The target is a bacterial phosphoribosyl-ATP pyrophosphatase, an enzyme of histidine biosynthesis. The site is a helical surface where exposed hydrophobic side chains sit among glutamates and polar amides.

Target sequence: MNNEQSLAFLSKLEKVIQDRLQNPSEESYTSKIAQKGVNKVAQKVGEEAVETVIEAVNGTEELLKEEAADLIYHLLLLLNYKGLELKDIVKVLEKRHS

Starting binder, a 79-residue minibinder: EPEPETESELLARKTRELERLIAASIPELRPIYQGHLDAGRSLHETDPGVMTANAFEVHLNVLIAVAKKYNAKAARAAQ

Computed backbone of the complex, before any changes:
Amino acid sequence: MNNEQSLAFLSKLEKVIQDRLQNPSEESYTSKIAQKGVNKVAQKVGEEAVETVIEAVNGTEELLKEEAADLIYHLLLLLNYKGLELKDIVKVLEKRHS
Amino acid sequence: EPEPETESELLARKTRELERLIAASIPELRPIYQGHLDAGRSLHETDPGVMTANAFEVHLNVLIAVAKKYNAKAARAAQ
Repeated sequence: MNNEQSLAFLSKLEKVIQDRLQNPSEESYTSKIAQKGVNKVAQKVGEEAVETVIEAVNGTEELLKEEAADLIYHLLLLLNYKGLELKDIVKVLEKRHS
Repeated sequence: EPEPETESELLARKTRELERLIAASIPELRPIYQGHLDAGRSLHETDPGVMTANAFEVHLNVLIAVAKKYNAKAARAAQ
């Protein structure tokens, strides 16, 4: 997968998350976490962030990639839970670095 | 029925649980956990309108969950 395809996957993942929030399922991890409420969704973001710090400071490249991927996933989930999209965050970043 | 914990009692209980988990963690991770605990507690104490009791509880839950996970990993690796 080239860089453009890899970054475009974040858009696809965001749409999957949106679908799981709009169409809850007992078998969907995303649905189960979201059903527990905002404190749980926010807690998962915090957990993955601390785990990413741990693996960066005292872990391996392999584990760091795993925790960073989990952090990205749960951040997208939290944003969607709050009615935001990734593009809203990108606009903030563009303003800061343009 | 037992009386519900106050907000202050709940935060104190979770802080003590976290402190026990930190003490049981490998030495390399203790400063990471302690730093997060100290920062969250200090912000809650000095600016409770920003770091509300609800936010501080979520912060404590984060650290408790991570410390439990990594303590279990360390215990398995030591077997």

The binder's second and third helices face the site, which runs from the target's N39 and Q43, past V50 and I54, to N58. Each candidate alters the parent, meaning the best design so far, and every substitution is in the binder. All structures and binding effects here are computed predictions, not laboratory results.

## Candidate 1: Y70→V

Y70, on the third helix, lies against the target's E51, I54 and E55 and hydrogen-bonds to E55. With valine there, predicted binding is weaker.

V70 only grazes I54. Binder I32 gains contact with target V57, but the salt bridges from binder K69 to E67 and K73 to E55 disappear. Valine probably lacks the reach of tyrosine, and it has no hydroxyl to offer.

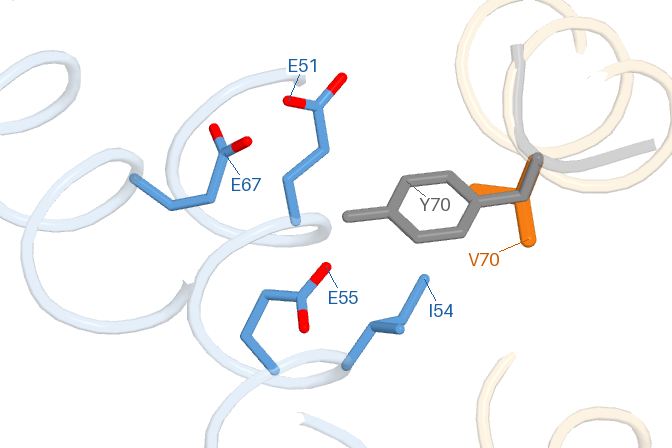
Y70→V, with the old side chain in gray, the new one in orange, and target E51, I54, E55 and E67 in blue. These views use one predicted model apiece and draw its polar contacts as dashes; the discussion ignores those that don't recur across predictions.

## Candidate 2: V66→A

A turn earlier, V66 nestles against target E47, V50 and E51. The alanine version is less likely to bind, by the model.

A66 reaches only V50, and binder I32 loses touch with target I54. Trimming the valine probably leaves a gap in the middle of the interface.

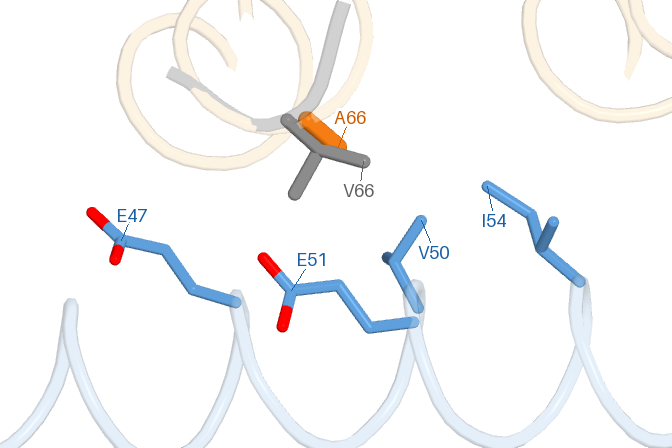
V66→A beside target E47, V50, E51 and I54.

## Candidate 3: G49→E

G49 sits in a binder loop and has no lasting contact with the target. Glutamate leaves predicted binding about the same, so the parent stays.

E49 makes no steady contact either. Binder Y70 stops packing against target E55, at no evident cost.

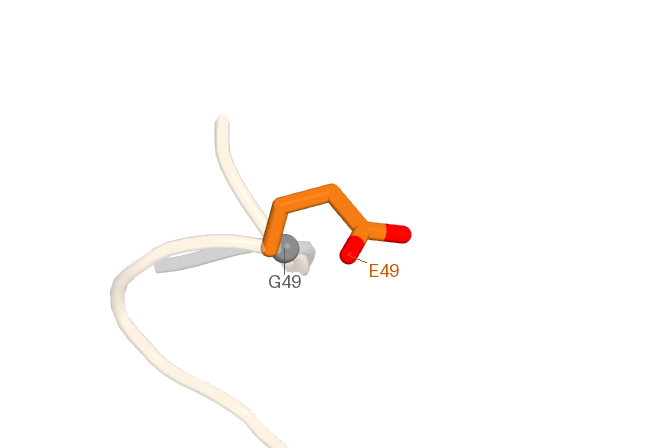
G49→E, with no target residue near enough to draw.

## Candidate 4: H36→F

H36, on the second helix, just brushes target V50. Phenylalanine makes predicted binding stronger, and this candidate becomes the parent.

F36 rests on both V50 and V53. Nearby, binder I32 now meets target V57, and binder L63 meets V50. A nonpolar ring likely covers these exposed valines better than polar histidine does.

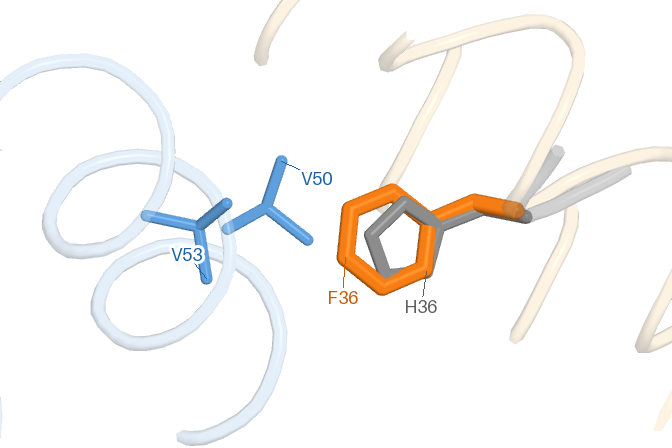
H36→F next to target V50 and V53.

## Candidate 5: V62→Q

V62, on the third helix, lies over target Q43, G46 and E47. Predicted binding weakens with glutamine.

Q62 keeps those contacts and adds a hydrogen bond to the backbone of E47, while binder V58 gains target A42. The contacts alone don't explain the loss. Perhaps a long polar side chain is costly to fit so close to the target helix.

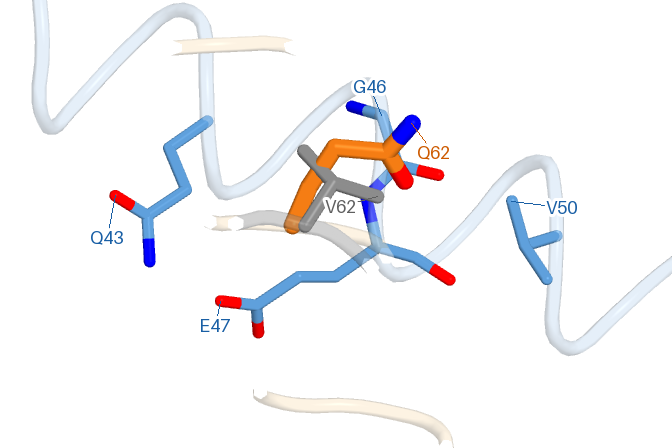
V62→Q with target Q43, G46, E47 and V50.

## Candidate 6: L29→K

In the parent, second-helix L29 touches target I54 and N58. Lysine makes the design less likely to bind, by the model.

K29 holds on to I54 but not N58, and its neighbor E28 loses N58 as well. Letting go of that asparagine may loosen this end of the interface.

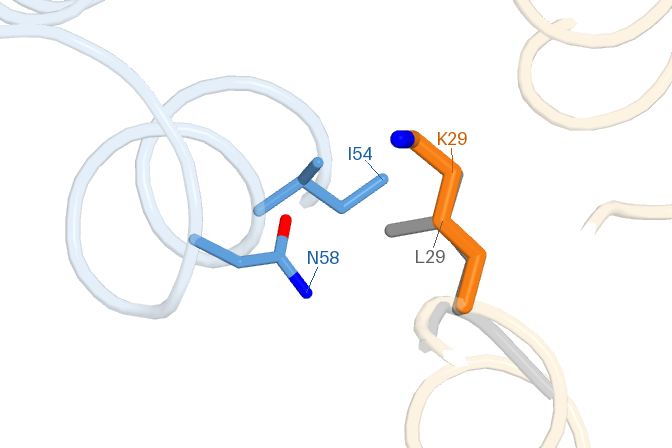
L29→K near target I54 and N58.

## Candidate 7: V66→A

This substitution returns, now in the parent carrying F36, where V66 still contacts target E47, V50 and E51. Predicted binding is far weaker.

Again alanine reaches only V50, and this time binder L63 loses V50. The same direction in both backgrounds suggests that valine's bulk matters here.

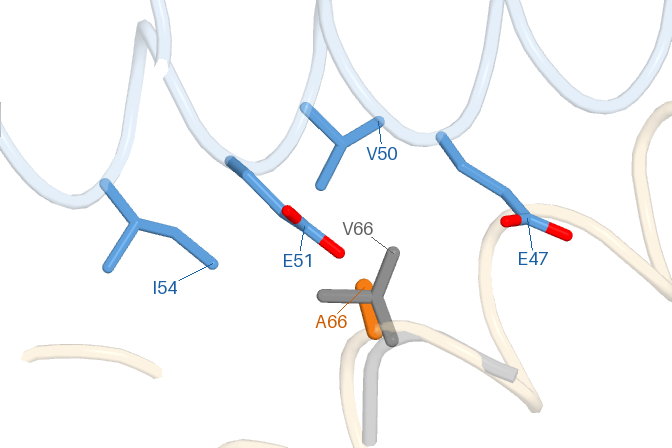
V66→A in the F36 background, with target E47, V50, E51 and I54.

## Candidate 8: I32→F, K69→E, Y70→N

I32 covers target I54 and V57, K69 forms a salt bridge with E51, and Y70 spans E51, I54 and E55. With all three replaced, the model rates binding much less likely.

It cannot place the binder with confidence, so there are no new contacts to read. A glutamate facing target E51 could be repelled, and asparagine gives up tyrosine's ring, but the blame cannot be divided.

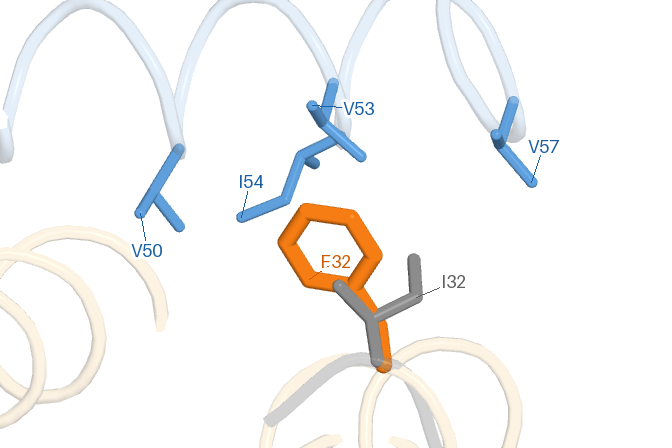
I32→F laid onto the parent's pose, with target V50, V53, I54 and V57.

## Candidate 9: K69→M

K69, on the third helix, both leans on target E51 and pairs with its charge. Methionine gives weaker predicted binding.

M69 still touches E51, but the salt bridge is gone, and binder Y70 loses its E51 contact. Methionine is roughly as long as lysine, so the positive charge is probably what is missed.

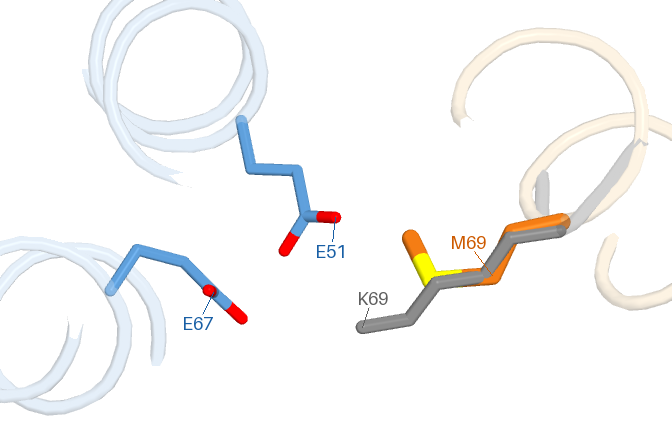
K69→M beside target E51 and E67.

## Candidate 10: V62→A

V62, in contact with target Q43, G46 and E47, now becomes alanine. This design is more likely to bind, by the model, and takes over as parent.

A62 keeps G46 and E47 and gives up Q43. Binder V58 gains target A42, though it did so with glutamine too, so that cannot be the whole story. Target G46 has no side chain, and a small residue opposite it may let the helices settle together more comfortably.

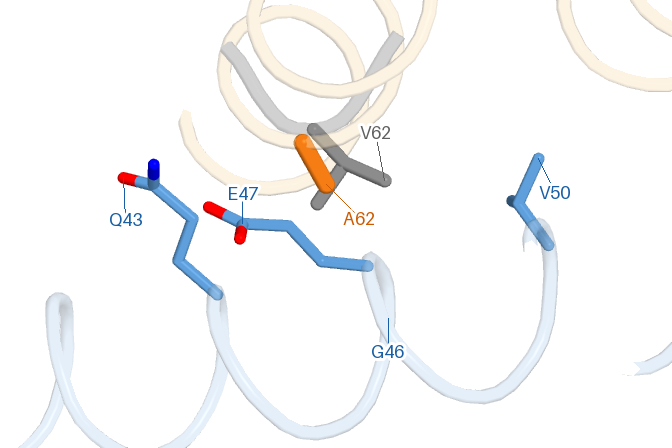
V62→A with target Q43, G46, E47 and V50.

## Candidate 11: E28→P, A62→I, L63→N

E28 touches target N58, A62 faces G46 and E47, and L63 rests on V50. Together these substitutions weaken predicted binding sharply.

P28 keeps N58 and I62 reaches Q43, but N63 scarcely meets V50. Binder V58 loses target A42, and binder N61 loses Q43. Crowding at 62, polarity at 63 and proline in a helix could each contribute.

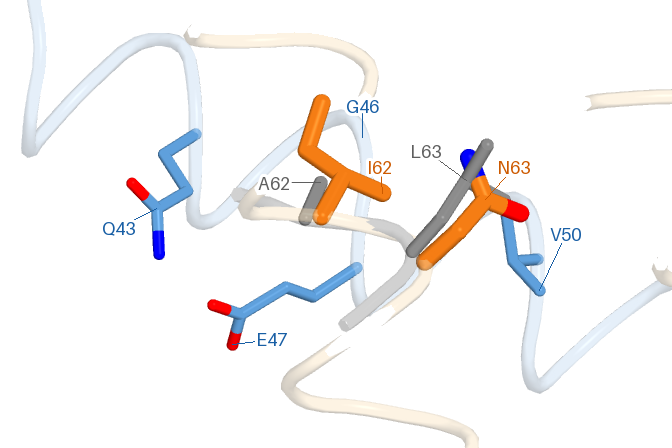
A62→I and L63→N near target Q43, G46, E47 and V50.

## Candidate 12: L63→I

Here L63, the third-helix leucine on target V50, changes alone to its isomer. Predicted binding hardly moves, and the parent is kept.

I63 has no steady target contact, which suggests that leucine's touch on V50 is dispensable.

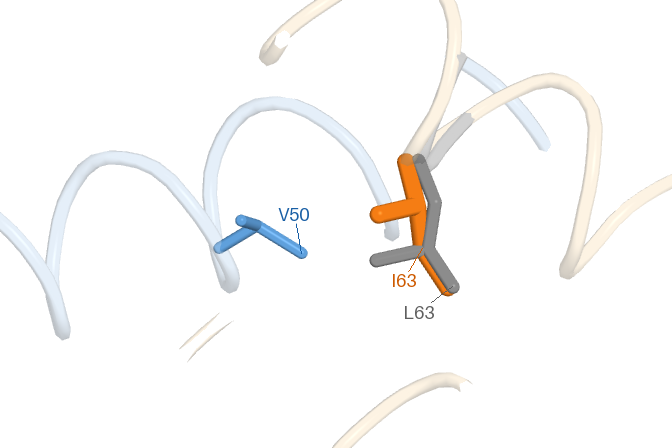
L63→I next to target V50.

## Candidate 13: F36→W, V66→H, Y70→K

F36 covers target V50 and V53, V66 meets E47, V50 and E51, and Y70 lies across E51 and I54 with a hydrogen bond to E55. The candidate is far less likely to bind, by the model.

No reliable bound arrangement emerges. Larger rings at 36 and 66 may overfill the space around V50, but neither is tested apart from the loss of Y70.

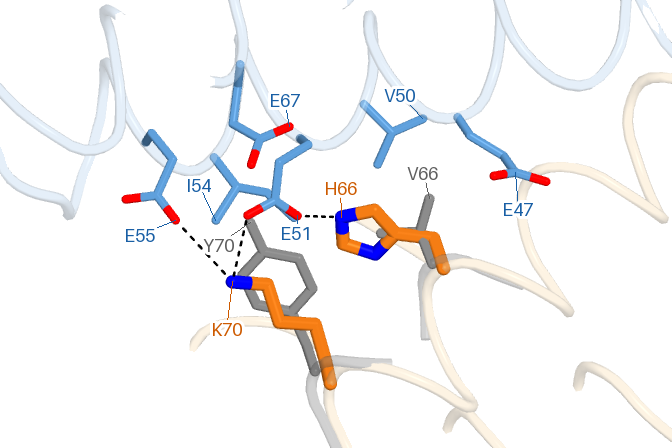
V66→H and Y70→K among target E47, V50, E51, I54, E55 and E67.

## Candidate 14: E28→K, L29→R, T46→R

On the second helix, E28 touches target N58, L29 touches I54 and N58, and T46 has no lasting target contact. Predicted binding is essentially unchanged, so the parent stands.

K28 stays on N58, R29 only skims I54, and R46 engages nothing steadily. Added positive charge near an acidic site might offset the lost leucine packing.

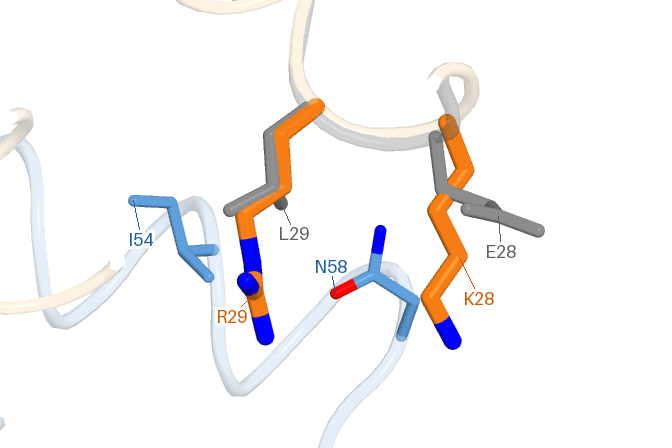
L29→R and E28→K near target I54 and N58.

## Candidate 15: E28→K, L29→N, T46→R

The same positions change, again starting from E28 on target N58, L29 on I54 and N58, and T46 out of contact. Predicted binding is stronger, and all three substitutions pass into the new parent.

N29 hydrogen-bonds to N58. K28 also lies against N58, with hydrogen bonds involving its own backbone and that of the asparagine. R46 remains out of contact.

Only position 29 differs from the previous candidate, so asparagine outperforms arginine in this setting. Its short amide probably meets N58 in a way that long arginine or lysine does not. Whether it needs K28 or R46 is untested.

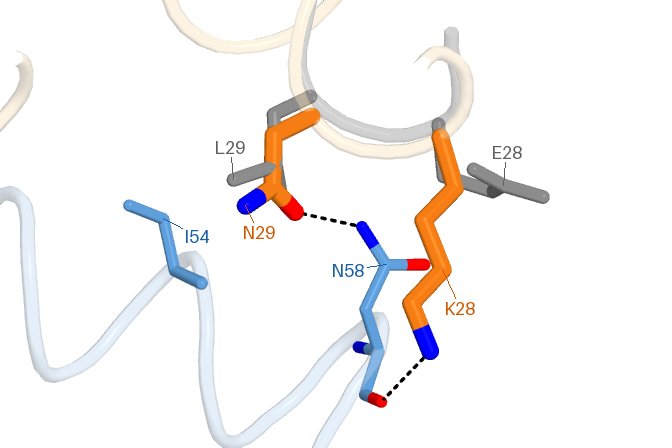
L29→N and E28→K with target I54 and N58.

## Candidate 16: F56→W

F56 belongs to the third helix but makes no steady target contact. Tryptophan leaves the design about as likely to bind, by the model, and is not adopted.

W56 doesn't engage the target either, so its larger ring seems to add nothing to the interface.

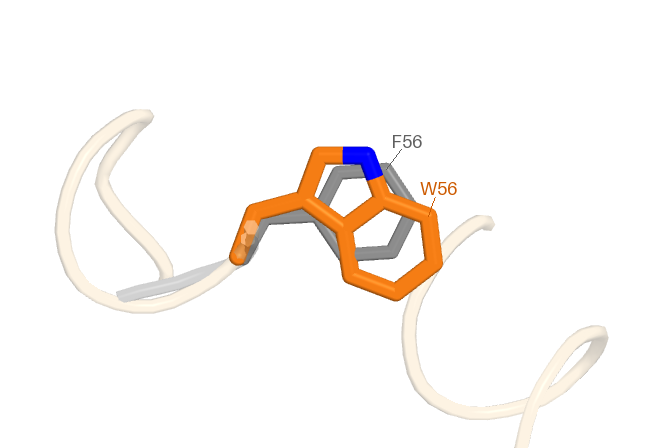
F56→W, with no target residue close enough to show.

## Candidate 17: F36→H, H59→F, Y70→R

F36 sits on target V50 and V53, H59 has no steady target contact, and Y70 covers E51, I54 and E55, hydrogen-bonding to the last. Predicted binding becomes much weaker.

R70 forms salt bridges with E51 and E55 and touches I54. However, H36 keeps only V53, binder K69 stops packing against E51, and F59 makes no lasting contact. Undoing the earlier gain at 36 is a plausible cause, though not an isolated one, and the new salt bridges don't rescue the combination.

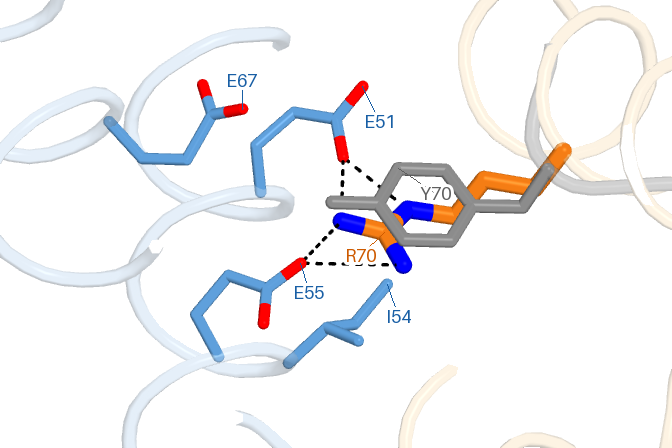
Y70→R beside target E51, I54, E55 and E67.

## Candidate 18: I32→A, A62→I, Y70→M

I32 contacts target I54 and V57, A62 faces G46 and E47, and Y70 lies along E51, I54 and E55. By the model, this variant is much less likely to bind.

A32 hardly reaches I54, and M70 keeps tyrosine's packing partners without its hydrogen bond to E55. I62 adds Q43, yet binder N54 loses its hydrogen bond to target N39, and binder V58 loses N39 and A42. Bulk at 62 may pry that end apart, though the other changes could matter as much.

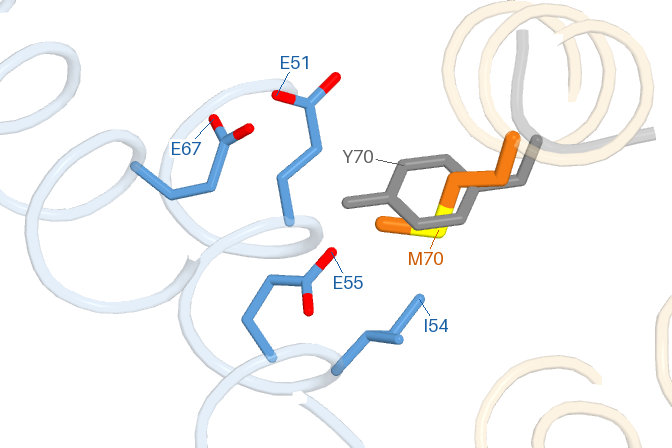
Y70→M with target E51, I54, E55 and E67.

## Candidate 19: L63→F

L63, resting on target V50, becomes aromatic. Predicted binding is far weaker.

F63 still touches V50, so the contacts offer no explanation. Since isoleucine is tolerated, the ring may simply be too big for a spot shared with binder F36 and V66.

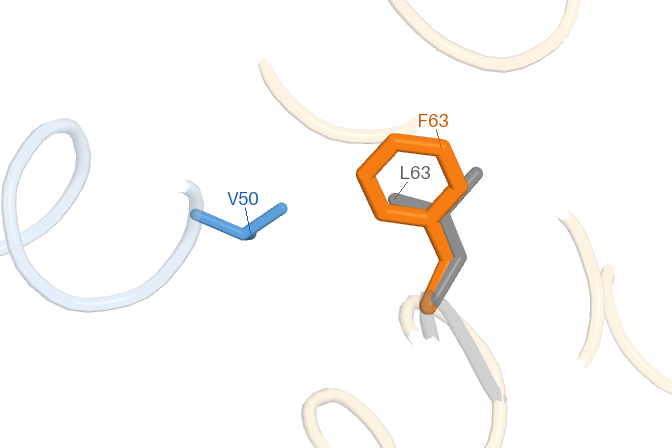
L63→F next to target V50.

## What this target wants

The best design overall is candidate 15, which carries E28→K, L29→N, H36→F, T46→R and V62→A. Its interface is confidently modelled, and its predicted binding is far stronger than that of the starting design.

Final sequence: EPEPETESELLARKTRELERLIAASIPKNRPIYQGFLDAGRSLHERDPGVMTANAFEVHLNALIAVAKKYNAKAARAAQ

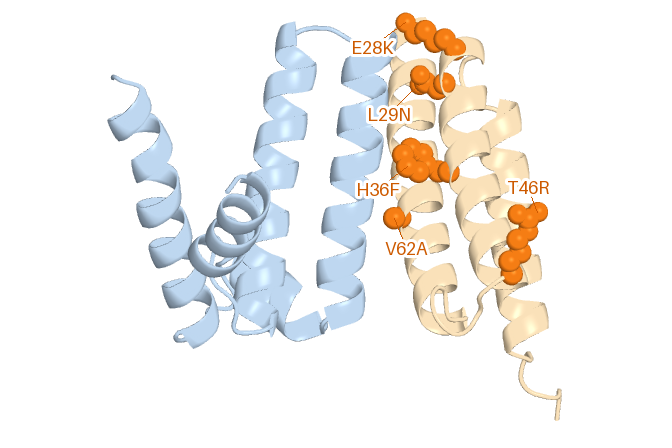
The final complex, with the target in pale blue, the binder in pale orange, and side chains that differ from the start as orange spheres.

The predictions favor nonpolar cover for the target's V50, V53, I54 and V57, supplied by binder I32, Y33, F36 and V66. Phenylalanine beats histidine at 36, and valine beats alanine at 66. Size matters in the other direction too: binder position 62, opposite target G46, does best with alanine, while 63 accepts leucine or isoleucine but not phenylalanine.

Around this core, they favor well-matched polar partners. Binder K69 pairs with target E51, Y70 combines broad packing with a hydrogen bond to E55, and N29 with K28 engages N58. At the far end, binder N54 hydrogen-bonds to target N39, though it is never varied.

The changes to avoid, by the model, are shrinking V66 or Y70, removing the charge at 69, and crowding 62 or 63. Single substitutions away from the interface, at 49 and 56, make little predicted difference.